# Designing a minibinder for a Cryomorphaceae response regulator

The target is a DNA-binding response regulator from a Cryomorphaceae bacterium: MIRIAIADDHSLFRRGIAMIINEAENLQLVSEASNGKDLVKALSENPADVVLLDLEMPEMDGVETLAVLKEKFQDVRVVILTMHRDEQFIIHLMQHGANGYLLKDAEPEELERCVEAVYEKGFYASDASYKALMTNATQGFMKIEVPDFAGIVKFSERELEVLKLLCDGLTTQAVADRLFLSPRTIEGYRKRLTEKTGTKNTVELAIFAVQKGLVKK

The starting design is a helical minibinder of 93 residues: SGLESFKSYLQVVLNLMQHPGAIDDEGIELVEKFLEALRDMLEELEEMLEAAEEDDDEDDEEAIEMLEQWINVIREALPEMEQKLRELKRKKR

The predicted pose of the binder on its target:
Amino acid sequence: MIRIAIADDHSLFRRGIAMIINEAENLQLVSEASNGKDLVKALSENPADVVLLDLEMPEMDGVETLAVLKEKFQDVRVVILTMHRDEQFIIHLMQHGANGYLLKDAEPEELERCVEAVYEKGFYASDASYKALMTNATQGFMKIEVPDFAGIVKFSERELEVLKLLCDGLTTQAVADRLFLSPRTIEGYRKRLTEKTGTKNTVELAIFAVQKGLVKK
Amino acid sequence: SGLESFKSYLQVVLNLMQHPGAIDDEGIELVEKFLEALRDMLEELEEMLEAAEEDDDEDDEEAIEMLEQWINVIREALPEMEQKLRELKRKKR
């Protein structure tokens, strides 16, 4: 018997969900709330396994409510209810502990599957939303601000020699001749230098080196 | 924080991989692209850490710790994600 609480400020919608839950053999509605503060109080009095949480409630928004739930009720799993398929926002909520997501127009059978999956496995995503969620998670990853390590990157003695000669305008062959190395070896150093500095070519590398004071002009 | 956001993104992707919906070739390709990007990031961070450690400069200690934290998060996540990708490919046939 999965104990369910719902928080949504639309009474007609809550009644519809209650009907679906009451018709299911393994689901039990244990509390209803119209806002986040009342939900938190209700969970303290009537424990639930899964919360159906509407994000667009008055007084205490759903994002704040989610944070409180994950802090105070760590065993409670949260399904987000929403009218909109905003995948970046859904990813954000999942980062903050949401276990599942449903559109409010989802079929009764999907609600049951979602609650059961969240209760048993801790996660639910519908087939219809899977690719969009994965795409948005990948795109969000590419936007994560990695700290700028360029100021702390250290160069070996040989890397600095290669860098200084490249900044003087020598070709790969000329650098190789000067250092008594093969052109292939110099390309290896150049690749490492561009990787360490986050630059794409020798011109950008030279600009980086001047700007960071690694070479003198 | 950027590290907490990064950890959270990895966990979301792992959850998606553990509970795939109707997965198709396009879905597999998305996961493969993500893992390739993650492996490339790990390699870049490891090279930076090696360079920072060779300098033996006390001013680098905070940066080394930060690099190690990011590297460790990736190293802990990658093996499980790669295993889940293999499982996804097996189900797809």

The site on the target includes a helical patch around I91, M94 and Q95, the loop residue F123, a helical stretch from Y130 to M142, and the loop that follows it through I144, V146, F149 and I152. The binder's first helix lies across the helical patches, its second runs from the target's K131 toward the long loop, and its third meets that loop. All structures and binding outcomes here are computed by a model, and none is measured. Each variant is made from the running best and compared with it.

1. What does A51I do? The binder's A51, in helix 2, rests against the target's K154. The prediction shows essentially no change in binding. I51 lies against the target's E195 and K196 instead, and the binder's L16 loses touch with Y130. A larger hydrophobic group probably has little to gain among charged side chains. The starting design remains the running best.

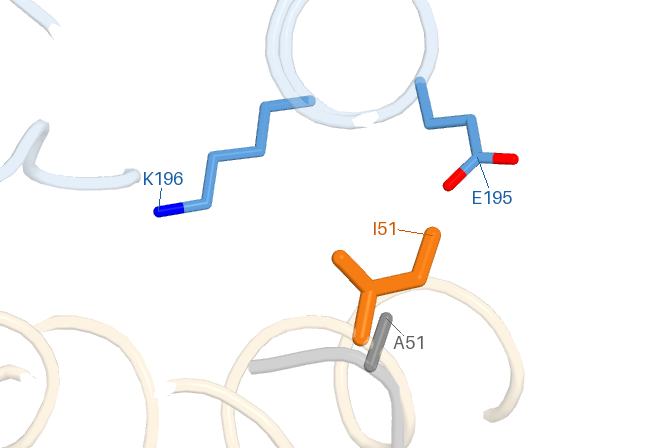
A51I beside the target's E195 and K196, with the old binder laid onto the new pose and, as in every close-up, the old side chain gray, the new one orange and target residues blue. These views use one predicted model apiece and draw its polar contacts as dashes; the description keeps to bonds found in a majority of the models.

2. How do N15M and H19N fare together? The binder's N15, in helix 1, sits against the target's F123, which H19 only grazes from the following loop. The variant comes out level in the prediction and is set aside. M15 reaches the target's M94 and N99 as well as F123, while N19 meets F123 and Y130 and hydrogen-bonds to the backbone of A125. These added contacts do not explain the flat result.

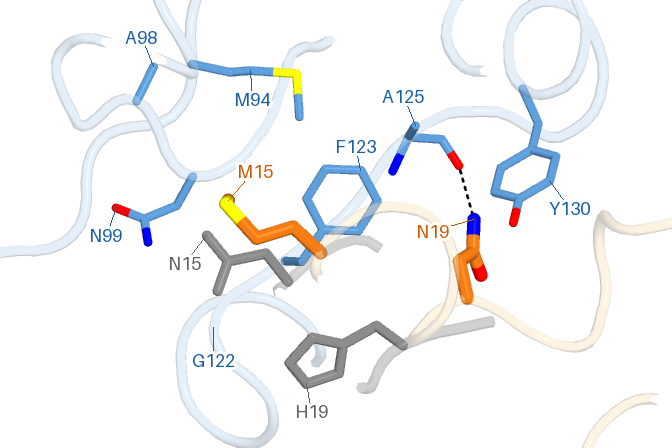
N15M and H19N with target residues including M94, N99, F123, A125 and Y130.

3. What about N15M alone, again replacing the asparagine that touches the target's F123? It is expected neither to help nor to hurt, and is not kept. This time M15 contacts only F123. Since amide and methionine serve about equally, the position seems to have some latitude, and the previous result is unlikely to conceal two large opposing effects.

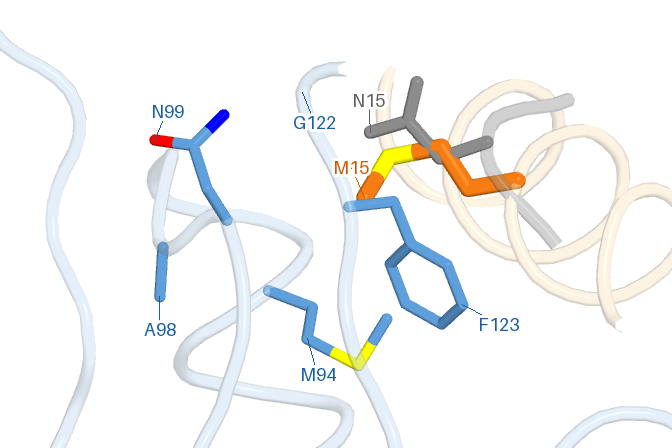
N15M near the target's M94, A98, N99, G122 and F123.

4. What follows from L30W with E47I? Both are in binder helix 2, where L30 lies on the target's M134 and E47 just brushes E195. The pair is predicted to weaken binding and is dropped. The model cannot place the binder with confidence, so no new contacts can be read. Tryptophan may be too bulky for the space beside M134, but losing the charge of E47 could also matter.

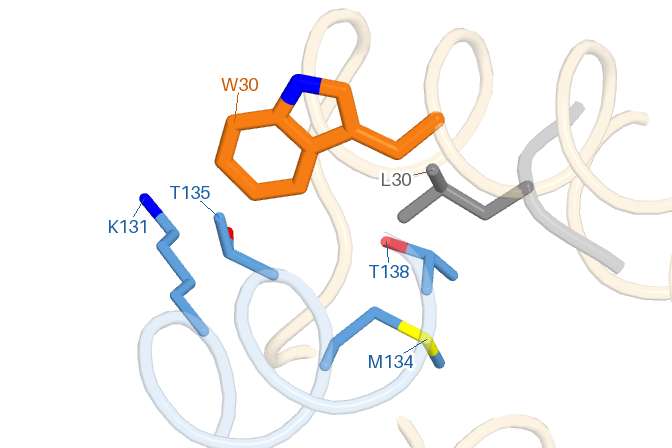
L30W with the target's K131, M134, T135 and T138.

5. How does the binder respond to N15R and L16Y? Its N15 touches the target's F123, and L16 nestles among F123, Y130, L133 and M134. This variant comes out far behind in the prediction and is discarded. Again there is no reliable pose. A plausible cause is that tyrosine's ring and hydroxyl do not fit a hydrophobic hollow that accommodates leucine, although the new charge at 15 may share the blame.

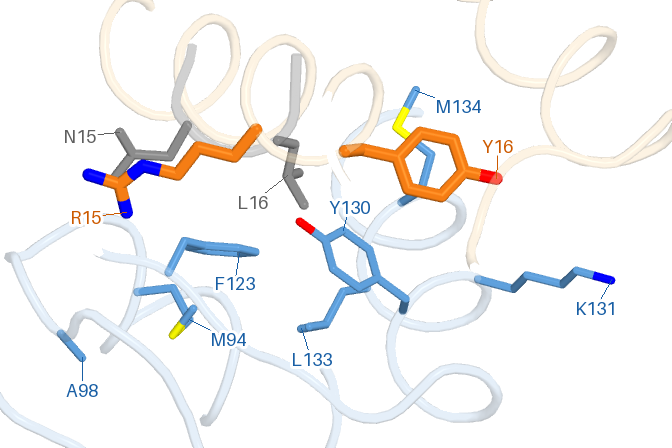
N15R and L16Y with target residues including M94, F123, Y130, L133 and M134.

6. What is the effect of V13I? The binder's V13, in helix 1, hardly reaches the target's M134 and A137. The mutation is predicted to strengthen binding, and the variant becomes the running best. I13 sits firmly against M134, A137 and T138, and the binder's L10 now meets F141. Isoleucine keeps valine's branched, nonpolar character and adds one carbon, which probably closes a small gap against the target helix.

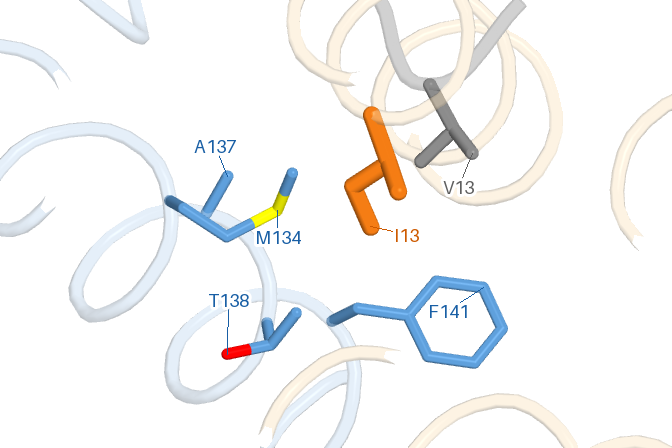
V13I facing the target's M134, A137, T138 and F141.

7. With I13 in place, what does L67I do? The binder's L67, in helix 3, leans on the target's F149. The swap is expected to hurt, so leucine stays. I67 still touches F149, but elsewhere the binder's F6 loses I144, A63 loses V153, and S8 loses a hydrogen bond to Q95 as S5 gains one. The local contact does not explain the decline, though branching closer to the backbone may nudge the helices out of position.

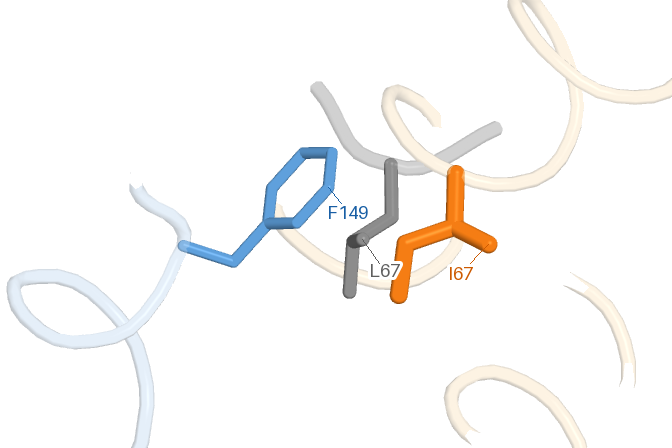
L67I next to the target's F149.

8. Does D59E make a difference? The binder's D59, in helix 3, lies against the target's K154. Predicted binding stays about the same, and the mutation is not carried forward. The longer E59 forms a salt bridge with K154, while the binder's I23 and A63 lose contact with Y130 and V153. A salt bridge at the rim may be worth little because water competes for both charges.

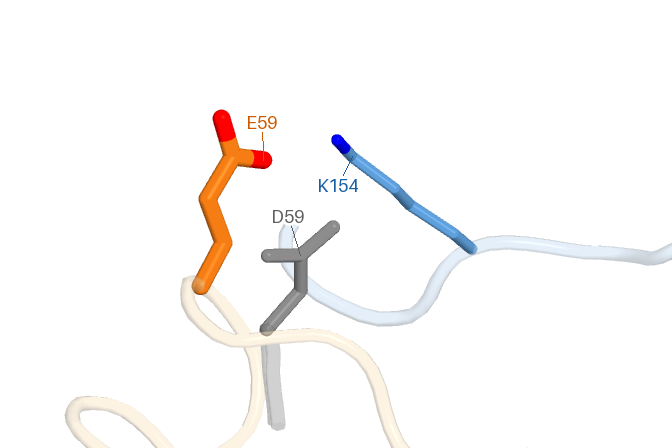
D59E next to the target's K154.

9. What happens with D24N and L45P? The binder's loop residue D24 makes a salt bridge with the target's K131, and L45 in helix 2 rests on F149. The prediction puts the variant on a par with the running best, which is retained. N24 has no lasting partner, P45 still touches F149, and the binder's E44 gains a salt bridge with K212. The D24 bridge thus looks dispensable, unless the new one compensates. Proline usually disrupts a helix, and the contacts do not explain why it is tolerated here.

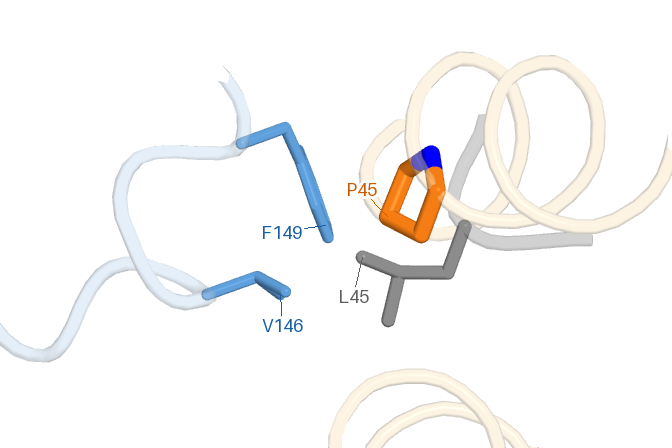
L45P near the target's V146 and F149.

10. Where does A37Y lead? The binder's A37, in helix 2, touches the target's M142. The variant comes out ahead in the prediction and takes over as the running best. Y37 lies against both F141 and M142, although the binder's V31 loses M134. Alanine apparently leaves room for a ring, and aromatic and methionine side chains are both good partners for one.

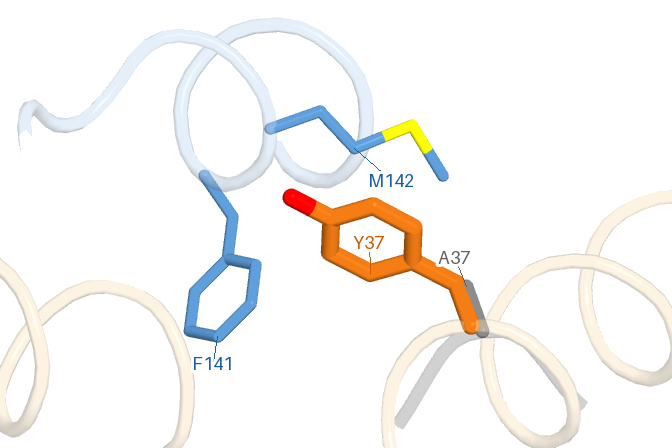
A37Y with the target's F141 and M142.

11. On top of I13 and Y37, how do F6I and A63Y perform? The binder's F6, in helix 1, contacts the target's F141 and I144, while A63 in helix 3 contacts I152. Together the mutations are predicted to strengthen binding, and both enter the running best. I6 keeps the same partners, and Y63 reaches D148 as well as I152. The binder's Y37 gains a hydrogen bond to the backbone of M142, L45 meets V146 and W70 meets E145, while rim contacts with R192, E195 and K196 disappear. A closer fit along the target's loop may be the reason, but neither mutation can be credited alone.

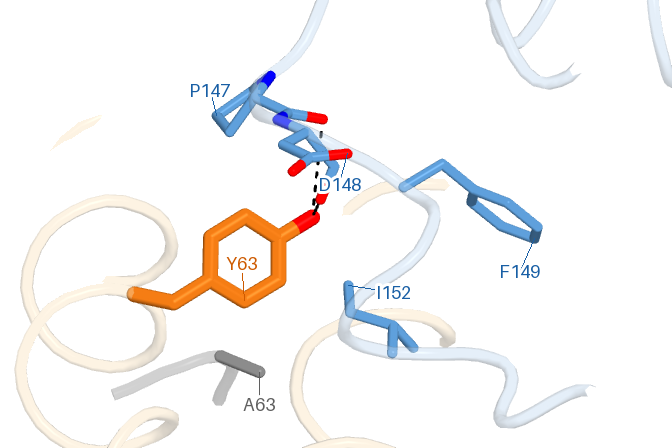
A63Y with the target's P147, D148, F149 and I152.

12. What comes of S5F? The binder's S5, early in helix 1, only skims the target's Q95 and I144. The change is expected to hurt and is left out. F5 does settle against I144, but the pose shifts. The binder's I13 loses M134 and Y63 loses D148, while I23, L30 and F34 pick up contacts. The ring seems to find its place at the expense of a better overall fit.

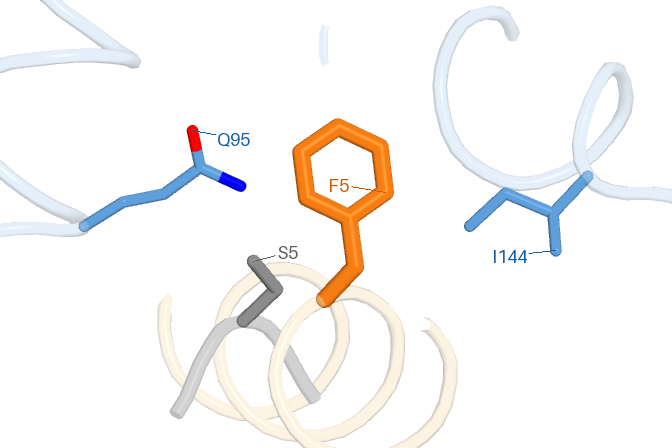
S5F near the target's Q95 and I144.

13. How do Y9E and V12I compare with the running best? In binder helix 1, Y9 spans the target's I91, Q95, A137, G140, F141 and I144, and V12 touches M94 and Q95. The pair comes out behind in the prediction and is not adopted. I12 keeps valine's partners. E9 hydrogen-bonds to Q95 and still touches F141 and I144, but gives up I91, A137 and G140. The binder's S8 also loses Q95, and I13 loses M134. Trading a broad ring for a charge in a mostly nonpolar pocket is the likelier cause, though the mutations are not tested separately.

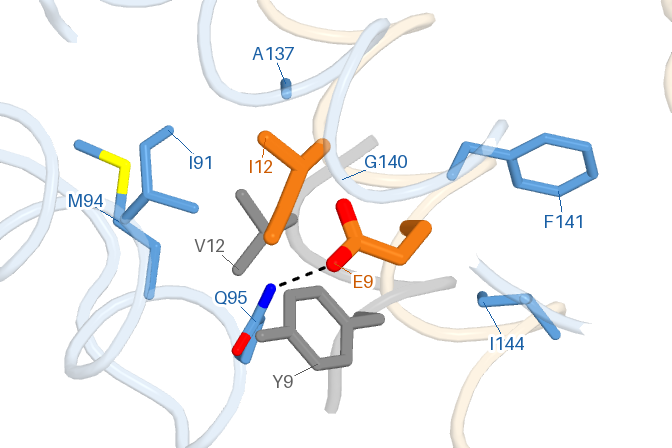
Y9E and V12I with the target's I91, M94, Q95, A137, G140, F141 and I144.

14. What do M48R and A52F bring? In binder helix 2, M48 rests on the target's V146, and A52 has no consistent partner. Expected binding hardly moves, so the running best stands. R48 makes only glancing contact with V146 and P147, while F52 reaches F149. One hydrophobic contact may simply replace another, or both positions may matter little.

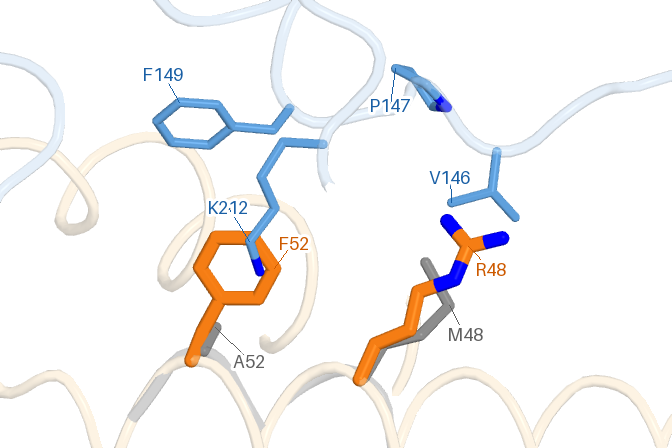
M48R and A52F near the target's V146, P147, F149 and K212, with the old binder laid onto the new pose.

15. What results from L16I with G27L? The binder's L16 sits among the target's F123, Y130, L133 and M134, and G27 in helix 2 scarcely touches Y130. The prediction is about even, and neither mutation is kept. I16 holds the same partners, suggesting that the hollow accepts either aliphatic shape. L27 adds contacts with Y130, K131 and M134, and the binder's M17, L30 and F34 also gain contacts, while A22 loses Y130. The contacts leave the lack of benefit unexplained.

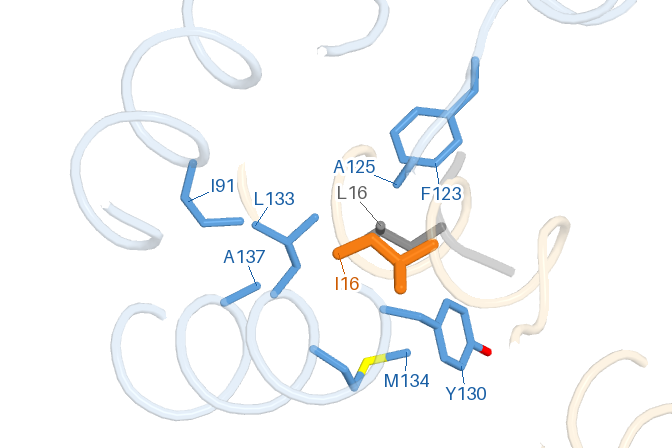
L16I among target residues including F123, Y130, L133 and M134.

The best design overall is variant 11, which carries F6I, V13I, A37Y and A63Y. It comes out far ahead of the start in the prediction, with a confidently modelled interface: SGLESIKSYLQVILNLMQHPGAIDDEGIELVEKFLEYLRDMLEELEEMLEAAEEDDDEDDEEYIEMLEQWINVIREALPEMEQKLRELKRKKR

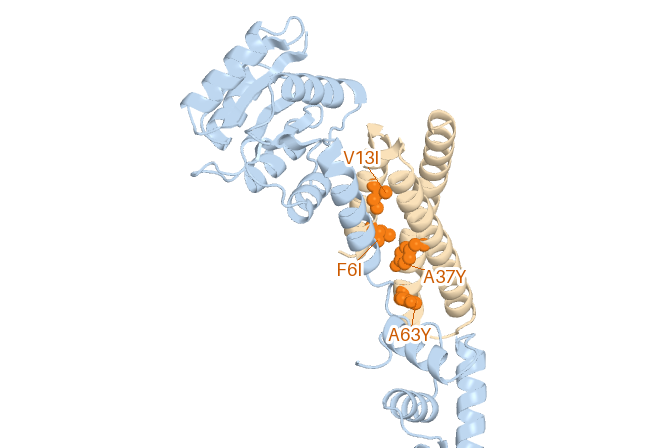
The whole final complex, with the target pale blue, the binder pale orange and the side chains that differ from the start as orange spheres.

The predictions favor close nonpolar packing along the target's helix from Y130 to M142. On binder helix 1, that means a broad aromatic ring at 9, a leucine-sized aliphatic side chain at 16, and isoleucine rather than valine at 13, against the target's M134, A137 and T138. On helix 2, tyrosine at 37 covers the target's F141 and M142, alongside the binder's F34, L38 and M41, while L30 rests on M134. Toward the target's long loop, the predictions favor leucine at binder position 67 and the combination of I6 with Y63, and the binder's W70 lies along target residues I144 to P147.

Extra contacts at the edges, whether hydrophobic or charged, bring little predicted benefit around binder positions 15, 19, 51 and 59. The predictions argue against phenylalanine at 5 and isoleucine at 67. They also argue against glutamate at 9, tyrosine at 16 and tryptophan at 30, with less certainty because each comes with a second mutation.